# A nanobody interface with the DUF4258 protein of Turneriella parva

Target, a DUF4258 domain-containing protein: MDEKRFEFSGHAIRRMFEREISVNDVKQAVKANEVIAAYPDDKPLPSRLLFHRGKTGVTHVIAAFDAEHNSEIIISVYRPDPLLWDETLRQRK

Starting nanobody: QVQLQESGGGLVQPGGSLRLSCAASGSISTFNELGWYRQPPGKQREWVATIARAGQTEYADSVKGRFAISRDNAKNTVYLQMNDLKPEDTAVYYCNALKGLRGSWGQGTQVTVSS

Backbone model:
Amino acid sequence: MDEKRFEFSGHAIRRMFEREISVNDVKQAVKANEVIAAYPDDKPLPSRLLFHRGKTGVTHVIAAFDAEHNSEIIISVYRPDPLLWDETLRQRK
Amino acid sequence: QVQLQESGGGLVQPGGSLRLSCAASGSISTFNELGWYRQPPGKQREWVATIARAGQTEYADSVKGRFAISRDNAKNTVYLQMNDLKPEDTAVYYCNALKGLRGSWGQGTQVTVSS
């Protein structure tokens, strides 16, 4: 069975709980794949920063993709702070 | 594997300030999250603050407004500025650097806040 898998860092899980970010919010961010920063040279796996505007607000997700295991590794998740990000919440001030 | 070493701990009176430093043996610019954790006496290690790769900062509610995390990529160093310290902030403070699922940890630095 070649289903896509999601693995979450403990840091990401804690932040999701504290900021009321659901697993579905993260999965939708990955599915939509709106990349606002790419880190193609990262080791051991390339990673990227994803933007997603859902019903509960905007979520940023840092994810690495492991093509060998068809898995998304969710490293960090947060609600972008409007004091730090511009009005689109896609670029740093 | 990066090595992390904390410094800047010490004894301080309530209301005082300390700045913790975490020196990394290699580049910190490629870590997706850098952070500070603490272990109070007799308690489990707890999260304090993180700075994400793109610069987003996050804080535990108990330290928000009093602590500030920052980094200097050129010096491969993460900082924690701690102001208005309280006895409840007494703990060993640890630095963490995360690329993927698991991070690298420092050895810790003691902060003691007592009257």

The site spanned a helical stretch of the target carrying H11, R15, E18 and R19, strands bearing Y39, L49, I62, I73, I75, S76 and Y78, and loops that included D42 to L45, R79 to W85, and R92. The nanobody met it with all three CDRs and a little framework. Positions are numbered sequentially along each chain, without an antibody numbering scheme.

All structures and effects on binding described here were computed, and none was measured. Each step was compared with the working design, the best one up to that point.

## The target's helix and strand edge

The first step changed the nanobody's T to Y at position 50, Y to S at position 59 and L to N at position 101. Predicted binding was reduced. In CDR2, Y50 rested against the target's R15 where threonine had made a hydrogen bond, and S59 lost the backbone hydrogen bond to the target's R19. In CDR3, N101 kept the target's I73 but let go of E7 and F8. Any of these losses could have mattered, and the starting design stayed in place.

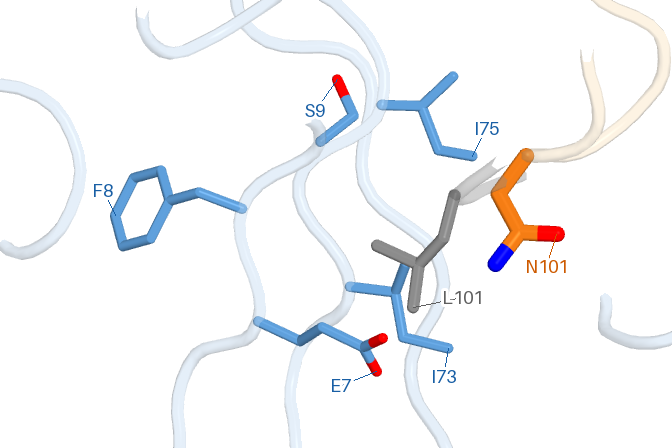
L to N at position 101 beside the target's E7, F8 and I73, with the old side chain in gray, the new one in orange and target residues in blue. Each close-up shows one of several predicted models, with close polar atoms joined by dashes; a bond that most other predictions lack is treated as absent in the text.

## The tip of CDR2

Changing G to S at position 55 greatly reduced predicted binding. Like the glycine, the serine only grazed the target's L84 and R92, so the contacts did not explain the drop. The change was discarded.

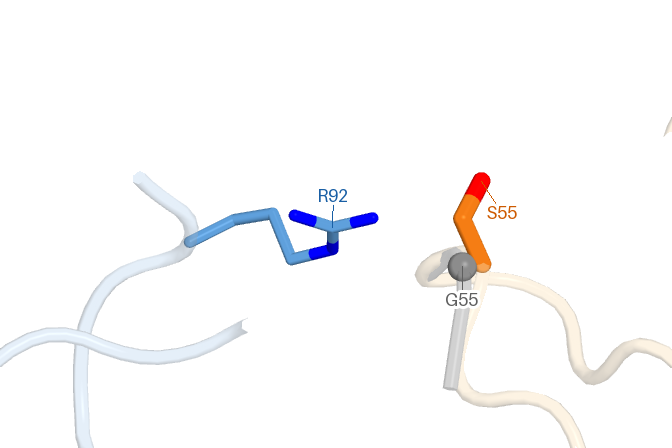
G to S at position 55, with the target's R92.

Next came R to I at position 53, and predicted binding was again sharply reduced. The nanobody's arginine had lain against the target's Y39 and formed a salt bridge with D42. The variant could not be placed reliably on the target and was dropped. Isoleucine is shorter and uncharged, so the loss of that salt bridge was a likely cause.

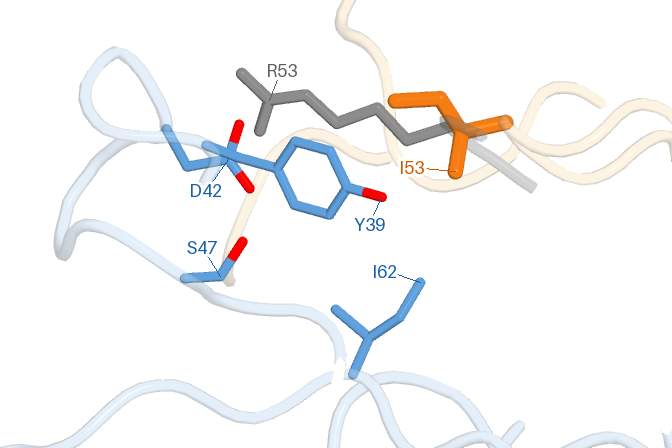
R to I at position 53, near the target's Y39, D42, S47 and I62.

With G to D at position 55, predicted binding was heavily reduced. D55 gained a backbone hydrogen bond to the target's R92, but no salt bridge, while the nanobody's L101 lost touch with the target's E7. Since both serine and aspartate fared badly, this turn may need a backbone shape that glycine adopts most easily. G55 was retained.

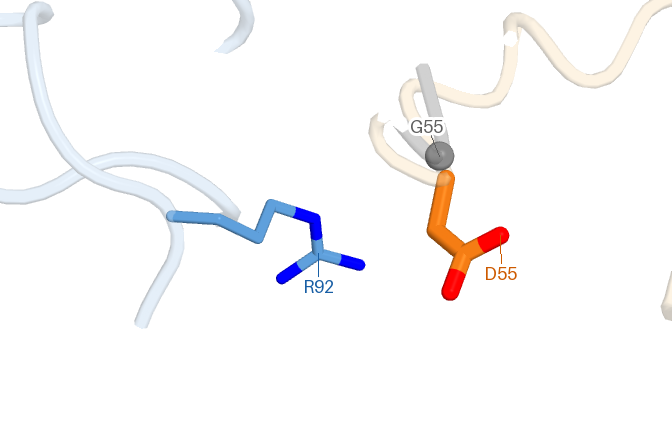
G to D at position 55, with the target's R92.

## CDR3 and the target loop around P44

A change of G to H at position 100 reduced predicted binding. Glycine had only brushed the target's S9 and I75, whereas histidine lay against P44, L45 and I75 and hydrogen-bonded to the L45 backbone. Elsewhere, the nanobody's A52 lost contact with the target's Y78. Burying a polar ring among nonpolar side chains may have cost more than the added contacts returned, and the change was set aside.

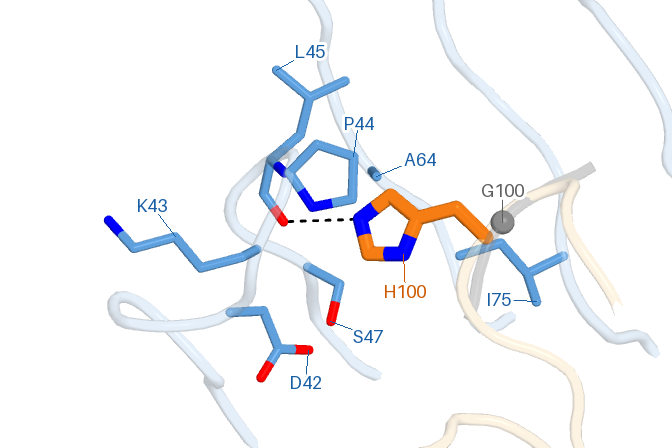
G to H at position 100, among target residues including P44, L45, A64 and I75.

The following step paired R to K at position 53 with L to W at position 101, and predicted binding was greatly reduced. No dependable model of the complex emerged. Lysine kept the charge but lacked arginine's flat, hydrogen-bonding tip for the target's Y39 and D42, and tryptophan may have been too bulky beside the target's F8 and I73. The effects could not be separated, and neither change was kept.

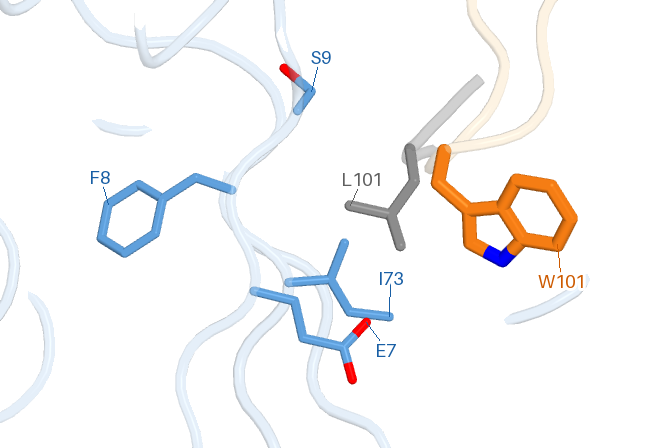
L to W at position 101, laid onto the earlier design's pose, with the target's E7, F8, S9 and I73.

## The central face, from H11 to W85

Three changes then came together: A to P at position 54, E to D at position 58 and G to T at position 103. Predicted binding was improved. P54 kept alanine's contact with the target's W85 and its backbone hydrogen bond to R92, and also reached L49. D58 preserved the salt bridge to the target's R19, while T103 in CDR3 just skimmed H11. The nanobody's L101 gained the target's P44 and I75, although T50 lost its hydrogen bond to R15.

Proline may have filled a nonpolar hollow and stiffened CDR2, but its share of the gain was not isolated. All three changes entered the working design.

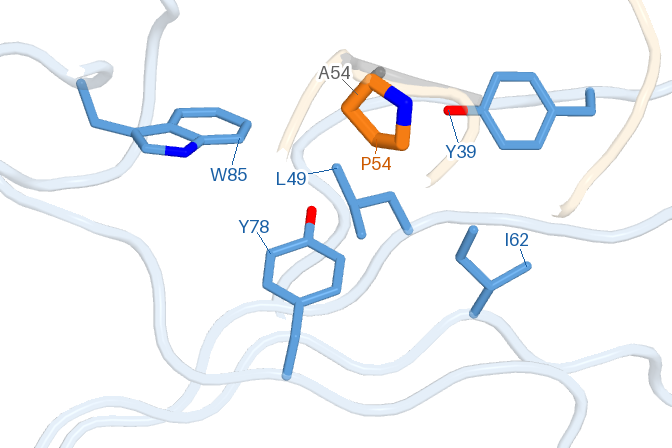
A to P at position 54, with the target's Y39, L49, I62, Y78 and W85.

Combining E to N at position 33 with L to V at position 101 reduced predicted binding by a wide margin. V101 touched the target's P44, I73 and I75, just as leucine had. In CDR1, however, E33 had hydrogen-bonded to the target's S76, and the shorter, neutral N33 engaged H11 without reaching S76. That made position 33 the likelier cause, though it was not tested alone here. Both changes were rejected.

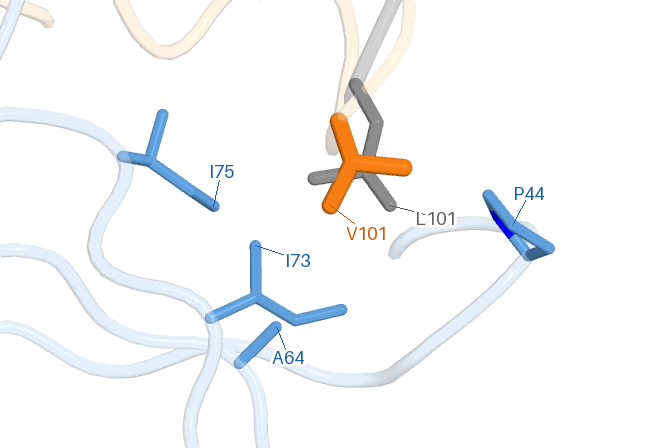
L to V at position 101, against the target's P44, A64, I73 and I75.

Predicted binding was also greatly reduced after P to D at position 54, Q to L at position 56 and T to N at position 103. The variant's position on the target was uncertain. Aspartate brought a charge to a spot that had faced the target's L49 and W85. Leucine could not reproduce the side-chain hydrogen bonding of Q56, which had bonded to the target's W85 and D81 backbone. Either was a plausible cause, and the working design stood.

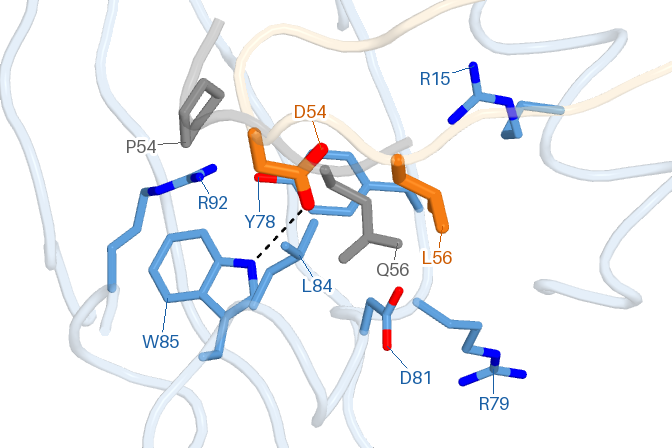
P to D at position 54 and Q to L at position 56, near target residues including Y78, D81, W85 and R92.

On its own, A to F at position 52 improved predicted binding. Alanine had touched only the target's Y78, while phenylalanine spanned R15, S76 and Y78. The ring probably filled spare room between helix and strand, where arginine and tyrosine offer flat surfaces. The nanobody's T50 regained its hydrogen bond to the target's R15, and the G55 backbone bonded to the target's R92. F52 was carried forward.

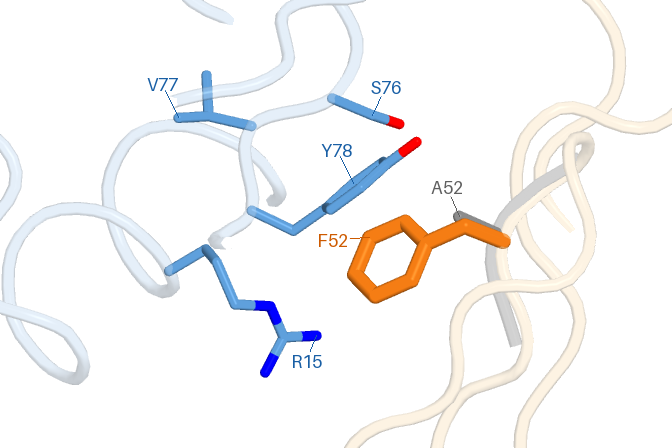
A to F at position 52, with the target's R15, S76, V77 and Y78.

When F to R at position 52 was joined by T to I at position 103, predicted binding was strongly reduced. The complex could not be modelled with confidence. Arginine would have put a positive charge beside the target's R15, and isoleucine removed the hydroxyl of T103, which by then hydrogen-bonded to the target's H11. Neither change was adopted.

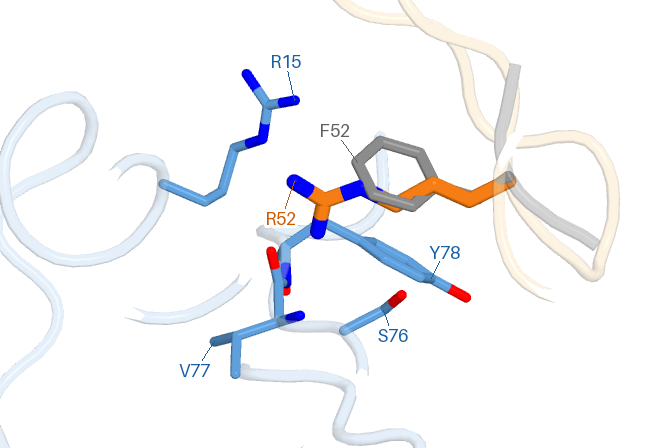
F to R at position 52, laid onto the earlier design's pose, with the target's R15, S76, V77 and Y78.

The next step made R to Y at position 53, Q to I at position 56 and L to I at position 98. A large reduction in predicted binding followed, with no trustworthy placement of the nanobody. The new side chains could supply neither the salt bridge to the target's D42 nor glutamine's polar bonds around D81 and W85. Isoleucine's branching may also have altered how position 98 fitted the target's H11 and I75. The set was abandoned with no single cause established.

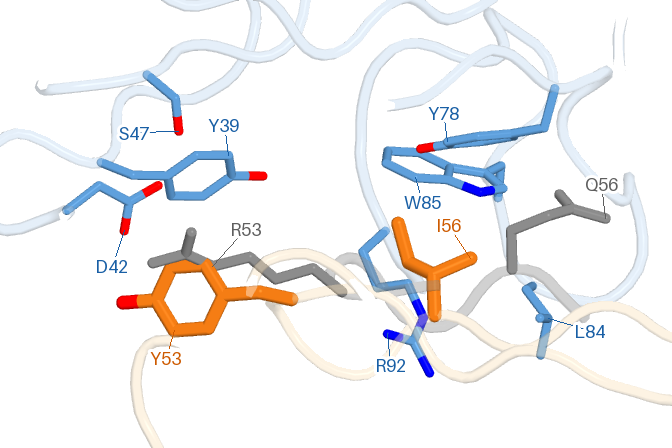
R to Y at position 53 and Q to I at position 56, near target residues including Y39, D42, Y78 and W85.

## The flanking loops and the strands between them

Changing T to L at position 57 and G to F at position 100 improved predicted binding. L57 settled against the target's L84, which threonine had scarcely reached. F100 nestled among the target's P44, L45, A64, I73 and I75, while the neighboring L101 gave up P44 and I75. Given the earlier histidine result, this patch seemed to prefer a nonpolar ring, although L57 may have shared the credit. Both joined the working design.

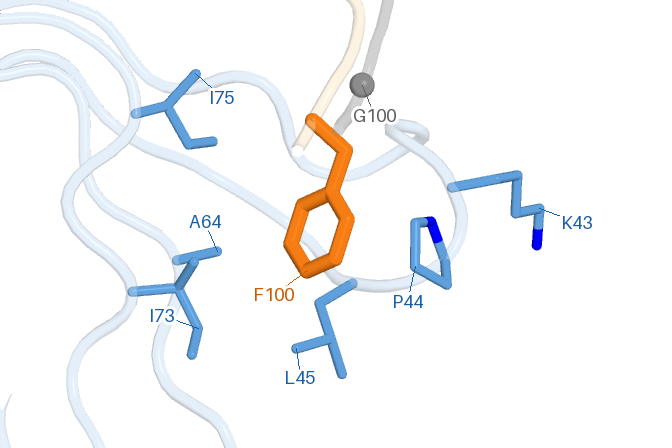
G to F at position 100, among the target's K43, P44, L45, A64, I73 and I75.

A lone change of E to W at position 33 left predicted binding much reduced. Tryptophan still touched the target's H11 but lost the hydrogen bond to S76. The nanobody's N96 and L98 also parted from the target's H11, and F52 from R15. The large ring probably disturbed its neighbors as well as removing a polar anchor, so E33 stayed.

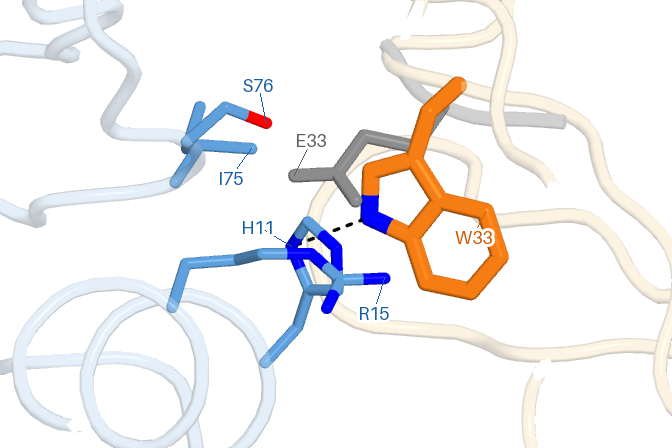
E to W at position 33, with the target's H11, R15, I75 and S76.

After E to S at position 33, F to I at position 52 and T to I at position 103, predicted binding was severely reduced. No reliable bound arrangement was found. Serine was probably too short to reach the target's S76, and I52 lacked the flat ring that had lain between R15 and Y78. The part played by I103 beside the target's H11 was unclear, and none of the changes was kept.

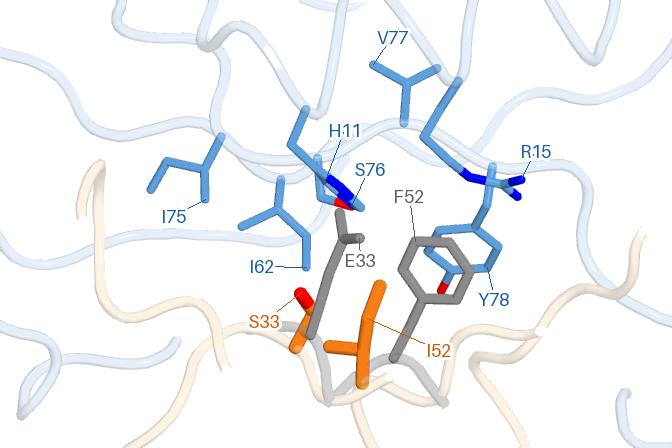
E to S at position 33 and F to I at position 52, near target residues including H11, R15, S76 and Y78.

Changing T to N at position 30, P to A at position 54 and D to Y at position 58 reduced predicted binding. Position 30 in CDR1 stayed at the fringe, near the target's D42. A54 retained the target's W85 but lost L49, I62 and the backbone bond to R92. Y58 lay against the target's R15, R19 and Y78 and bonded to the R79 backbone, but gave up the salt bridges to R15 and R19. The new contacts apparently did not repay these losses, and the working design was left as it was.

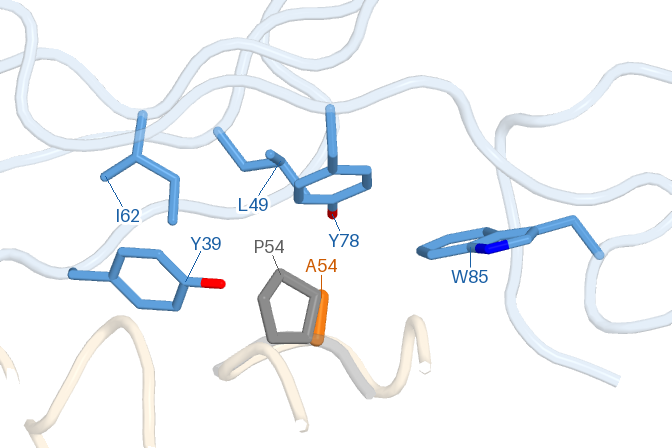
P to A at position 54, with the target's Y39, L49, I62, Y78 and W85.

## The complete interface

The best design overall carried F52, P54, L57, D58, F100 and T103. Its predicted binding was greatly improved over the start, and its interface was modelled with confidence.

Final nanobody: QVQLQESGGGLVQPGGSLRLSCAASGSISTFNELGWYRQPPGKQREWVATIFRPGQLDYADSVKGRFAISRDNAKNTVYLQMNDLKPEDTAVYYCNALKFLRTSWGQGTQVTVSS

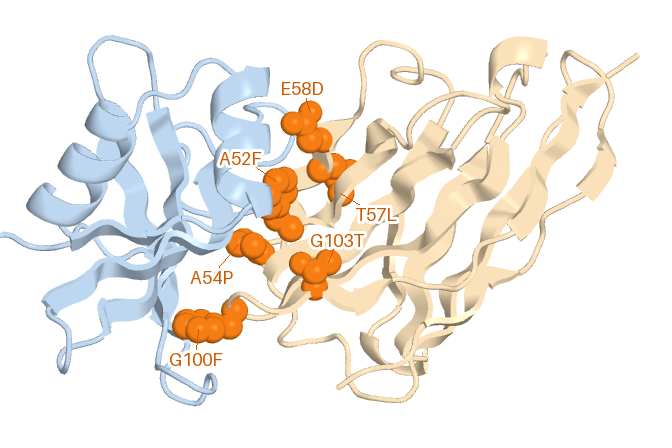
The whole final complex, with the target in pale blue, the nanobody in pale orange and side chains that differ from the start as orange spheres.

## What this target wants from a binder

The predictions favored a polar core with nonpolar side chains fitted around it. On the binder, that meant E33 for the target's H11 and S76, R53 for Y39 and D42, Q56 for W85 and the nearby backbone, and an acidic residue at position 58 for R15 and R19. Every variant that replaced E33, R53 or Q56 did much worse, though Q56 was never changed alone.

The clearest single gain in predicted binding came from the binder's F52, between the target's R15 and Y78. The models also favored, as parts of combined steps, P54 against the target's L49, I62 and W85, L57 against L84, and F100 in the patch from P44 to I75.

The predictions argued against replacing the binder's G55, putting bulk at position 33 or placing histidine at position 100, and less directly against charges at positions 52 and 54. Extra contacts helped in these models when their chemistry suited the surface and the polar anchors remained in place.